The target was an archaeal gamma-glutamylcyclotransferase AIG2-like domain-containing protein.

Target sequence: MADLVFVYGTLTDDEQVATLLDSYRFISDAVCTGLRRVDGRYPTLVPGESVTGRLLETDEIDRLDRYEGVERGLYHRLPVSLDPPVAATTATTTASVYLAAPNAVGLGSLDRHWPGEGGFADRVDSHLASTTIRPIRENG

Starting antibody Fv, numbered sequentially along each chain: VH: QVQLVQSGAEVKKPGASVKVSCKASGYTFTDYWIHWVRQAPGQGLEWMGYIDPYDDPAKYNEKFRGKATMTSDTSASTAYMELSSLRSDDTAVYYCARSLYPPLYFDYWGQGTTVTVSS VL: DIVMTQSPSTLSASVGDRVTITCKASQDIQYALAWYQQKPGKAPKLLISDADTLQSGVPSRFSGSGSGTEFTLTISSLQPDDFATYFCQQYKLFPLTFGQGTKLEIK

Here is the predicted structure of the unmutated complex.
């Protein structure tokens, strides 16, 4: 079973992904509206206008989770709406995105970057309801 | 108490093969990558590649593709690197070292295994 | 490949001196830099990660700084145990690469 991931940092580079995964495919470039890239010790996304990245398809999501440190709490893998769906996997209306809490990457407190109340997960869930990933047509 | 213990020094002739072992203790072996780093006499450090013991695919620095083969045995908490078709310029100290997935710096190193290739 | 260039290659200093070793990356690596100490016949020992984070058990006279392409390791007051070779390492991109080393010698 393959997963679709929106990548916005080191994983946008084919050679880097080839050093991590045995089976993958880049579907297209994409834009995520509602989030912007910030660079702390490691890159993450926070609420903002947009960020350009790529859609990566792989059946090795567990390896990406380990690379991103999901089990030790560095990054969290979260679904974001994908519109329109990409043809390669069909029926997929979301793509996964890896996000680190601002303090985990040295960017200060949650309040500085993520509006709302509650913890990181609550604020992210609220914001992601208005966040959309849109594929960019190659060779346009 | 984290420890990586490597196999002893090897002296080989050109054309032979050598297999270096790296036995881990004091941590969960499958939670960390094992990297191999070479240091030729009087030279700096050169990254050769890694293996993820969790699902066992090795990835290589392109410079060492075809020279090195990296494997692991999770039941023995041991990583291996085999060097094939040895030449005199393969003479070096070979280290294993561990990292988390990222960040990919090496917090613990084995003591090194000297491989000497001479006719 | 990201090339890591250290300077100086060799540094002579006396116990009590303040010394500075510089590492330059051929492209932006943000904070993805580690420093190692290696004594003759021994494996490298991690001193600093993420450019400036001192590892547990490493003396506070060691400090790191920098980001992007230029990084510095500083030893504020040299001790006899500090005479060794020092390496920087980037871990932003594969292949992982090391600087060529700086040998710190007693004057």
């Amino acid at each position: 079973m393959a997963d679709l991931v929106f990548v916005y940092g080191t994983l946008t580079d084919d050679e880097q992904v080839a050093t991590l995964l045995d089976s993958y495919r880049f579907i297209s470039d994409a834009v995520c509206t509602g989030l912007r890239r910030v660079d702390g010790r490691y890159p993450t996304l926070v609420p903002g206008e947009s960020v350009t990245g790529r859609l990566l398809e792989t059946d090795e999501i567990d390896r990406l989770d380990r690379y991103e440190g999901v089990e030790r709490g560095l990054y969290h893998r979260l679904p974001v709406s994908l519109d329109p769906p990409v043809a390669a996997t069909t029926a997929t209306t979301t793509a996964s995105v890896y996000l680190a809490a601002p303090n985990a990457v040295g960017l200060g407190s949650l309040d500085r970057h993520w509006p709302g109340e509650g913890g990181f997960a609550d604020r992210v869930d609220s914001h992601l309801a208005s966040t959309t990933i849109r594929p960019i047509r190659e060779n346009g | 108490q984290v420890q990586l213990v490597q196999s002893g020094a090897e002296v080989k002739k050109p054309g032979a093969s050598v297999k270096v072992s790296c036995k881990a203790s004091g941590y969960t072996f499958t939670d960390y990558w094992i990297h191999w780093v070479r240091q030729a006499p009087g030279q700096g450090l050169e990254w050769m590649g890694y293996i993820d013991p969790y699902d066992d695919p090795a990835k290589y620095n392109e410079k060492f593709r075809g020279k090195a083969t990296m494997t692991s045995d999770t039941s023995a908490s041991t990583a291996y690197m085999e060097l094939s078709s040895l030449r005199s310029d393969d003479t070096a100290v070979y280290y294993c070292a561990r990292s988390l997935y990222p960040p990919l710096y090496f917090d613990y190193w084995g003591q090194g295994t000297t491989v000497t290739v001479s006719s | 490949d990201i090339v890591m260039t250290q300077s100086p290659s060799t540094l002579s200093a006396s116990v009590g001196d303040r010394v500075t070793i510089t590492c330059k990356a051929s492209q932006d690596i943000q904070y993805a830099l580690a420093w190692y100490q290696q004594k003759p016949g021994k494996a490298p020992k991690l001193l600093i990660s993420d450019a400036d984070t001192l590892q547990s058990g490493v003396p506070s006279r060691f400090s790191g700084s920098g980001s992007g392409t230029e990084f510095t390791l500083t030893i504020s007051s040299l001790q006899p145990d500090d005479f060794a070779t020092y390496f920087c390492q980037q871990y932003k991109l594969f292949p992982l690469t090391f600087g060529q080393g700086t040998k710190l010698e007693i004057k």

All structures and binding effects described here were predicted by computation, and none was measured.

## Variant 1: heavy-chain P57→F

In the starting design, heavy-chain P57 in CDR-H2 rested against target R63. The P57→F variant's predicted grip on the target was tighter than before, and it became the incumbent, the design on which further edits were made.

F57 kept R63 and also reached target L20, L21 and D22, although heavy-chain W33 lost its contact with L20. The ring probably helped by covering surface that proline could not reach.

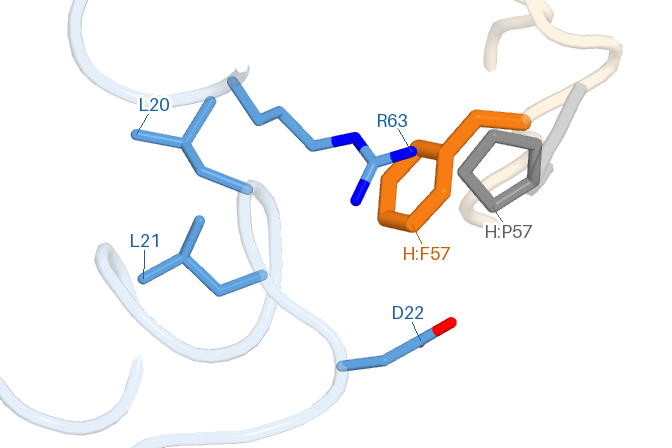
Heavy-chain P57→F, with the old side chain gray, the new one orange, and target L20, L21, D22 and R63 blue. These views use one predicted model apiece and draw its polar contacts as dashes; the text follows the consensus of the predictions, so the two can differ.

## Variant 2: heavy-chain Y54→L + P102→A

Heavy-chain Y54 in CDR-H2 lay against target R66, while P102 in CDR-H3 touched target Y67 and hydrogen-bonded through its backbone to R72. What Y54→L + P102→A did to predicted binding was weaken it greatly.

The variant could not be placed reliably on the target, so its contacts were unknown. Losing an aromatic face beside arginine, or proline's stiffening of the loop, could have been responsible.

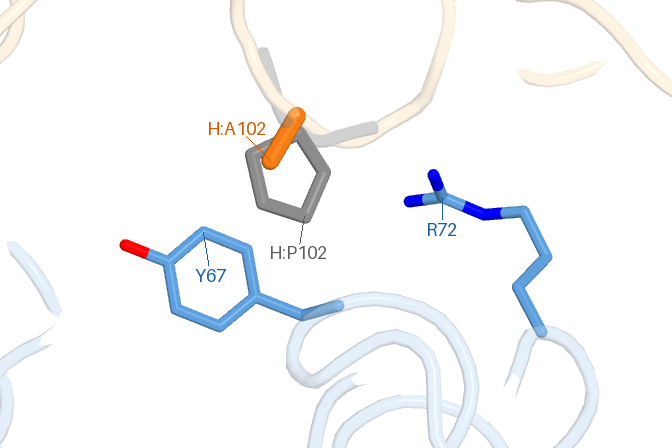
Heavy-chain P102→A, laid onto the incumbent's pose, beside target Y67 and R72.

## Variant 3: light-chain Y31→H + D52→A

Both light-chain residues engaged target R41, Y31 in CDR-L1 by packing and D52 in CDR-L2 through a salt bridge. The computed verdict on Y31→H + D52→A was a large loss.

No trustworthy pose emerged. Shrinking the ring while removing the negative charge plausibly left R41 poorly held, though the two effects could not be separated.

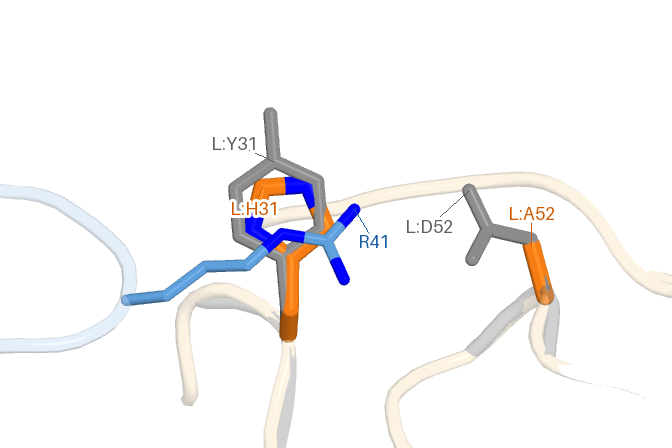
Light-chain Y31→H + D52→A, laid onto the incumbent's pose, around target R41.

## Variant 4: heavy-chain Y50→M

Heavy-chain Y50 in CDR-H2 hydrogen-bonded to the backbone of target T19. Predicted affinity following Y50→M turned out far lower.

The binding geometry became uncertain, but this edit stood alone. Methionine has neither tyrosine's hydroxyl nor its rigid ring, which suggested that the hydrogen bond, the ring presenting it, or both mattered.

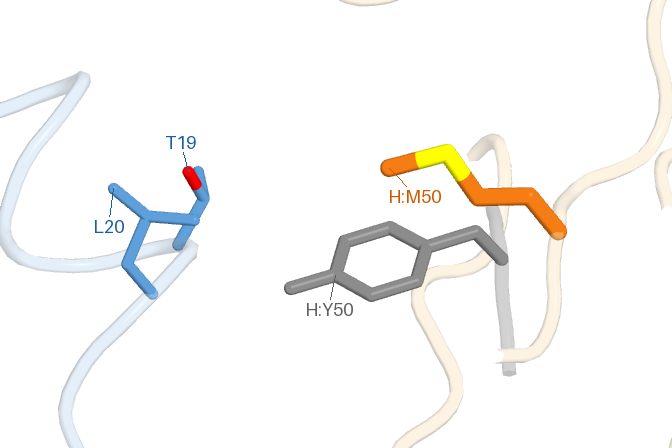
Heavy-chain Y50→M beside target T19 and L20.

## Variant 5: heavy-chain D52→E + Y101→T

Heavy-chain D52 in CDR-H2 formed a salt bridge with target R66. Y101 in CDR-H3 packed against and hydrogen-bonded to the same arginine, and its backbone bonded to target R72. Introducing D52→E + Y101→T was predicted to lower binding sharply.

The complex could not be modelled with confidence. Two partners of R66 had changed at once, and glutamate's extra methylene may have pushed the charge out of position.

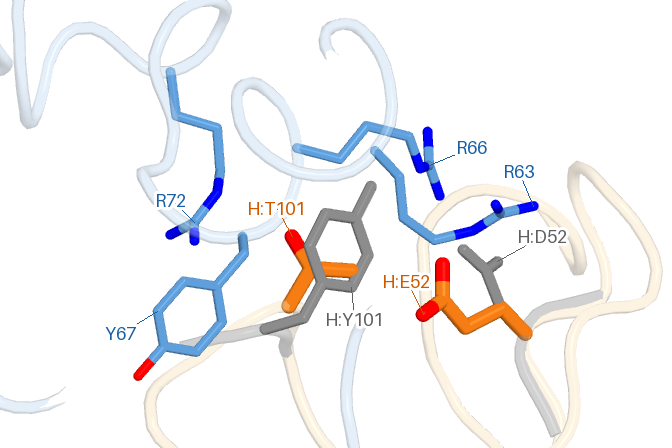
Heavy-chain D52→E + Y101→T, laid onto the incumbent's pose, with target R63, R66, Y67 and R72.

## Variant 6: heavy-chain Y50→M + F57→V

Heavy-chain Y50 bonded to the target's T19 backbone, and F57 covered target L20, L21, D22 and R63. Y50→M + F57→V was strongly unfavorable for modelled binding.

There was no dependable structure to inspect. Since Y50→M alone had caused a large predicted loss, this variant said little about valine at position 57.

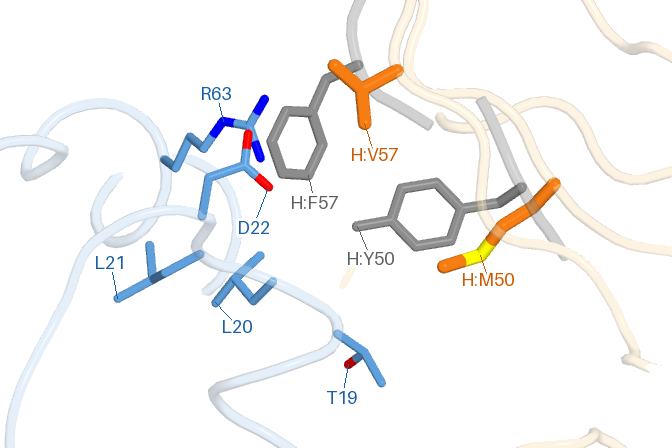
Heavy-chain Y50→M + F57→V with target T19, L20, L21, D22 and R63.

## Variant 7: heavy-chain D55→R + light-chain L93→K

Heavy-chain D55 in CDR-H2 made a salt bridge with target R63, and light-chain L93 in CDR-L3 sat against target T10 and Q16. The D55→R + L93→K variant's predicted grip was far looser than the incumbent's.

Its placement was unresolved. Repulsion between the new arginine and R63 was a likely cause, although putting a charge in leucine's packing site may also have contributed.

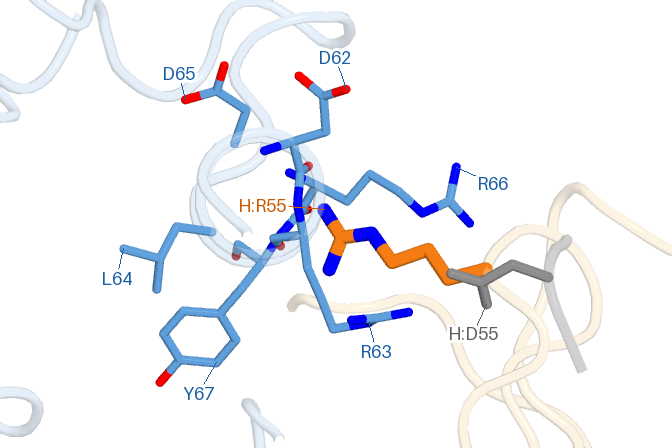
Heavy-chain D55→R, laid onto the incumbent's pose, beside target residues D62 through Y67.

## Variant 8: light-chain Q30→L + K92→Y

Light-chain Q30 in CDR-L1 only grazed target D39, G40 and P43, and K92 in CDR-L3 scarcely reached target T10. What Q30→L + K92→Y did to predicted binding was strengthen it, and both edits were carried forward into the new incumbent.

L30 packed against D39 and P43, Y92 settled on T10, and heavy-chain W33 regained target L20. Exchanging two flexible polar side chains for more hydrophobic ones probably firmed up marginal contacts, but neither edit was tested alone.

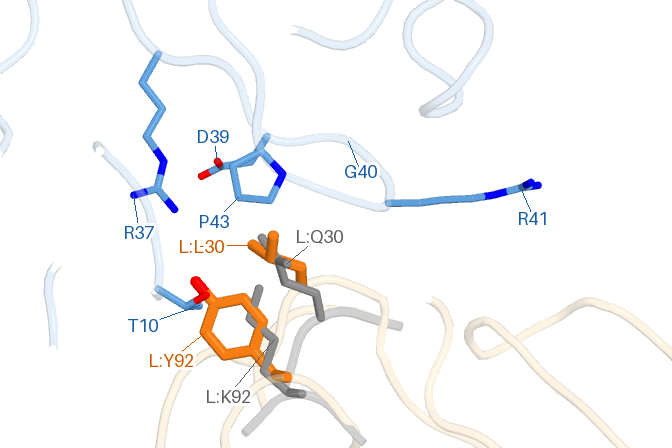
Light-chain Q30→L + K92→Y with target residues including T10, D39, G40 and P43.

## Variant 9: light-chain L30→Y + D50→Q

Light-chain L30 touched target D39 and P43, while D50 in CDR-L2 lay against target R41. The computed verdict on L30→Y + D50→Q was a loss.

Y30 kept only D39, and Q50 made a backbone hydrogen bond to R41. Elsewhere, light-chain D52 gained a salt bridge to R41, but heavy-chain Y101 lost its bond to target R72, and P102 came away from target Y42 and E68. The edits may have shifted the binder at CDR-H3's expense.

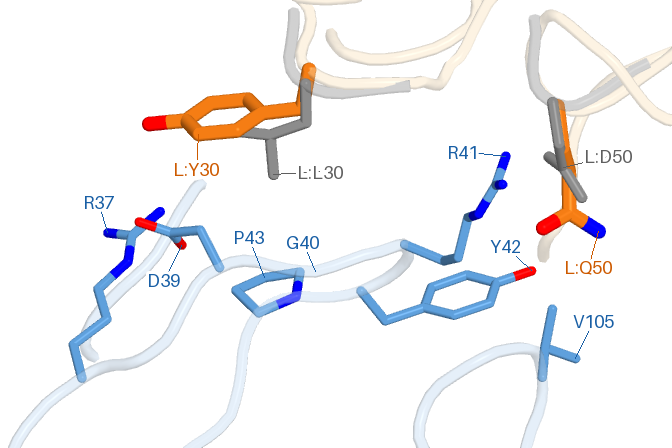
Light-chain L30→Y + D50→Q with target residues including D39, R41, Y42 and P43.

## Variant 10: heavy-chain K59→S + light-chain F94→L

Heavy-chain K59 in CDR-H2 formed a salt bridge with target D22, touched T19 and bonded to the backbones of A18 and L21. Light-chain F94 in CDR-L3 covered target Q16, T19 and L20, with a backbone bond to Q16. Modelled affinity following K59→S + F94→L turned out much lower.

S59 reached only T19, touching it and bonding to its backbone. L94 kept the Q16 bond but packed against T19 alone. Both smaller side chains covered less of the target, which probably explained the loss.

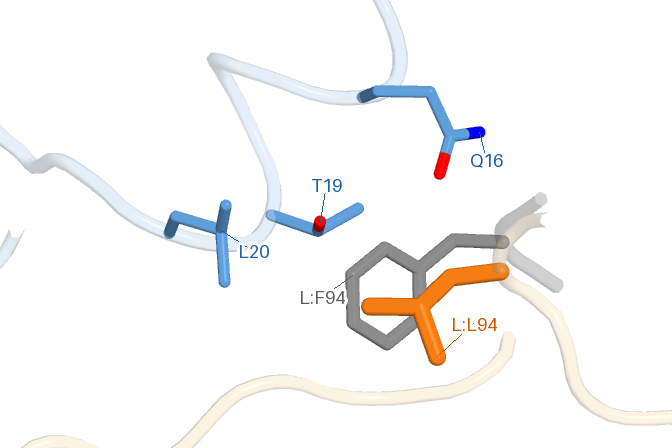
Light-chain F94→L beside target Q16, T19 and L20.

## Variant 11: heavy-chain W33→Y + light-chain F94→H

Heavy-chain W33 in CDR-H1 and light-chain F94 both leaned on target L20, and F94 also touched Q16 and T19. Introducing W33→Y + F94→H was predicted to lower binding severely.

No convincing pose was obtained. Smaller, more polar rings may have been poor partners for that leucine.

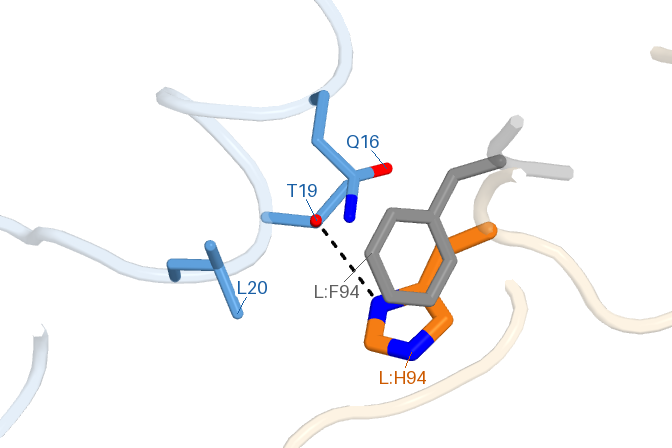
Light-chain F94→H beside target Q16, T19 and L20.

## Variant 12: heavy-chain F57→N + L100→E

Heavy-chain F57 spanned target L20, L21, D22 and R63, whereas L100 in CDR-H3 just brushed target R72. F57→N + L100→E was roughly neutral for predicted binding, and the incumbent stayed.

N57 touched only R63, and E100 found no stable contact despite the nearby arginine. Heavy-chain K59 traded its bonds to the target backbone for packing against L20 and L21, perhaps making up for the missing ring.

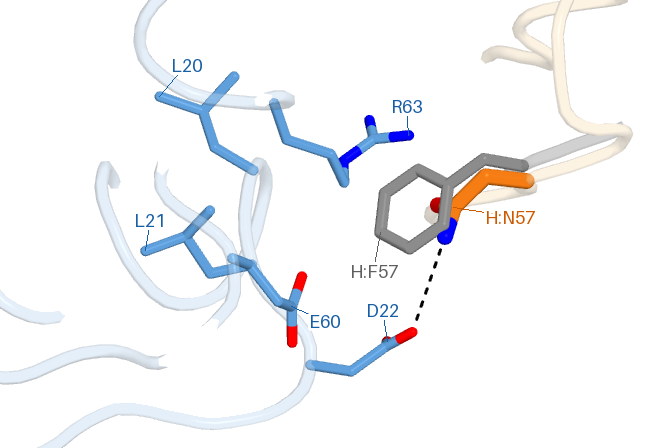
Heavy-chain F57→N with target L20, L21, D22, E60 and R63.

## Variant 13: heavy-chain F57→N + Y101→T

Heavy-chain F57 still covered target L20, L21, D22 and R63. Y101 packed against target R66 and Y67, bonding to R66 and, through its backbone, to R72. The F57→N + Y101→T variant's predicted grip was tighter than before, and it became the incumbent.

N57 now hydrogen-bonded to R63 and the L20 backbone. T101 bonded to the Y67 backbone while keeping the Y67 packing and R72 bond, and heavy-chain T30 gained a backbone bond to R66. Well-placed short polar groups apparently outweighed the lost rings. Neither edit was isolated, but the presence of Y101→T here cast suspicion on D52→E in variant 5.

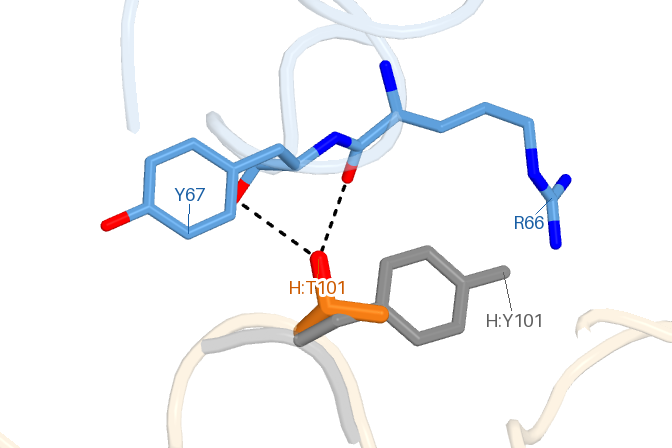
Heavy-chain Y101→T beside target R66 and Y67.

## Variant 14: heavy-chain W33→F

Heavy-chain W33 rested on target L20. The computed verdict on W33→F was a large loss.

F33 lost L20 and only skimmed target R66. The bonds from heavy-chain N57 and T101 to the backbones of target L20 and Y67 also disappeared. Aromatic character alone seemed insufficient: the larger indole probably both reached L20 and supported the neighboring loops.

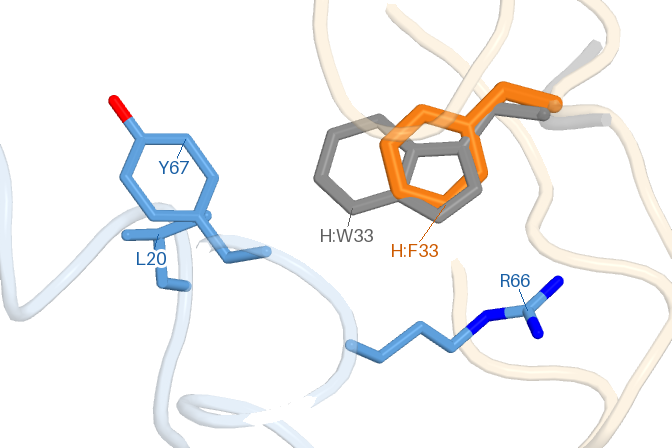
Heavy-chain W33→F with target L20, R66 and Y67.

## Variant 15: heavy-chain D52→Q + light-chain P95→K

Heavy-chain D52 held its salt bridge to target R66, and light-chain P95 in CDR-L3 made only glancing contact with target E15. Predicted affinity following D52→Q + P95→K turned out far lower.

Q52 hardly reached R66, K95 merely grazed target Q16, and heavy-chain N57 and T101 lost their bonds to the target backbone. The missing salt bridge was a likely cause, though removing proline could also have loosened CDR-L3.

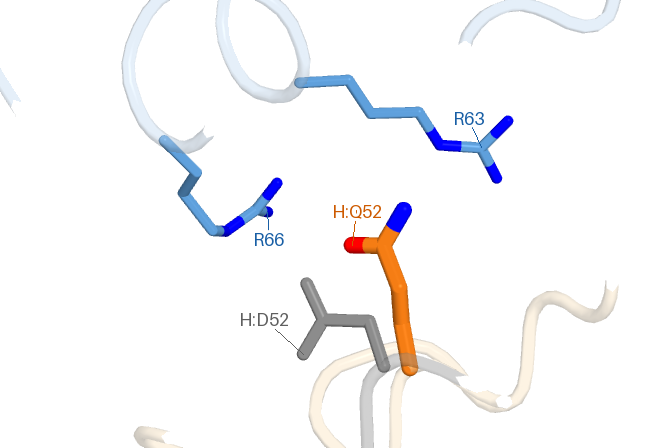
Heavy-chain D52→Q beside target R63 and R66.

## Variant 16: heavy-chain D52→Q

Here heavy-chain D52, the charged partner of target R66, was changed by itself. D52→Q was strongly unfavorable for predicted binding.

Q52 again made little contact with R66, while heavy-chain T30 lost its bond to R66 and N57 its bond to target L20. This edit thus sufficed for a large loss without P95→K. Together with variant 5, it suggested that the site needed both aspartate's charge and its short reach.

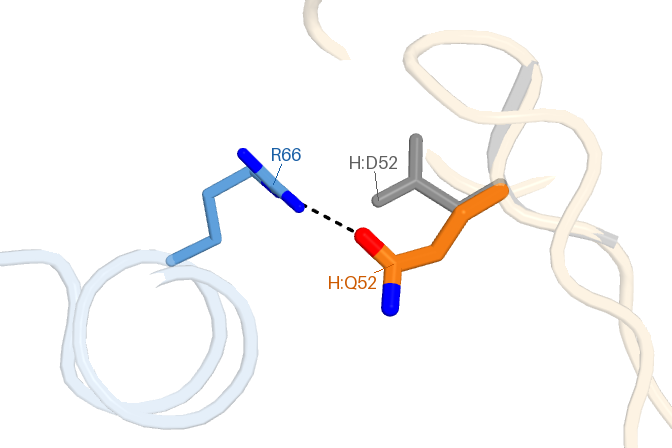
Heavy-chain D52→Q beside target R66.

## Variant 17: heavy-chain P102→V + light-chain L30→S

Heavy-chain P102 nestled against target Y42, E68 and L74, with a backbone bond to R72, and light-chain L30 touched target D39 and P43. Introducing P102→V + L30→S was predicted to leave binding about intact, and the incumbent was retained.

V102 kept the R72 bond and packed against Y42, Y67 and L74, while S30 only brushed target G40 and R41. Added heavy-chain contacts, including W33 with target Y67, may have offset the lost light-chain packing.

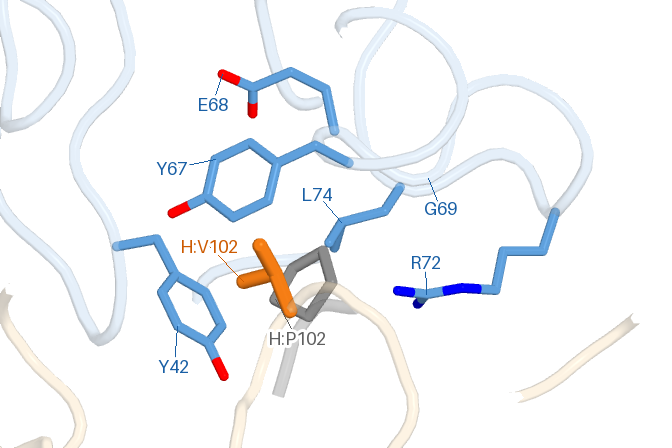
Heavy-chain P102→V with target residues including Y42, Y67, E68, R72 and L74.

## The resulting design

The best design was variant 13, predicted to bind far better than the start. Relative to the start, it carried heavy-chain P57→N + Y101→T and light-chain Q30→L + K92→Y.

Its sequence: VH: QVQLVQSGAEVKKPGASVKVSCKASGYTFTDYWIHWVRQAPGQGLEWMGYIDPYDDNAKYNEKFRGKATMTSDTSASTAYMELSSLRSDDTAVYYCARSLTPPLYFDYWGQGTTVTVSS VL: DIVMTQSPSTLSASVGDRVTITCKASQDILYALAWYQQKPGKAPKLLISDADTLQSGVPSRFSGSGSGTEFTLTISSLQPDDFATYFCQQYYLFPLTFGQGTKLEIK

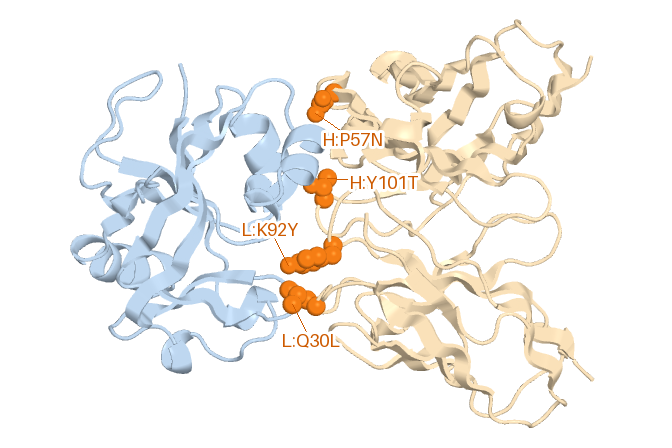
The whole final complex, with the target pale blue, the binder pale orange, and side chains differing from the start as orange spheres.

## What the predictions favored

At the target helix bearing R63 and R66, the predictions favored short acidic side chains: aspartate at heavy-chain 52 and, on weaker evidence, at 55. Around target T19 and L20, they favored large aromatics, most clearly heavy-chain W33 and Y50. Paired edits also supported keeping light-chain F94 there, heavy-chain K59 opposite target D22, heavy-chain Y54 against target R66, and light-chain Y31 and D52 near target R41.

Heavy-chain N57 and T101, taken together, suited sites where the target backbone offered hydrogen bonds, although phenylalanine also served at 57. Light-chain L30 and Y92, likewise as a pair, supplied packing at target D39, P43 and T10.

The predictions argued most directly against neutralizing heavy-chain D52, shrinking W33 or stripping Y50 of its ring and hydroxyl. More tentatively, they disfavored lengthening that aspartate or placing a positive charge at heavy-chain 55, opposite target R63.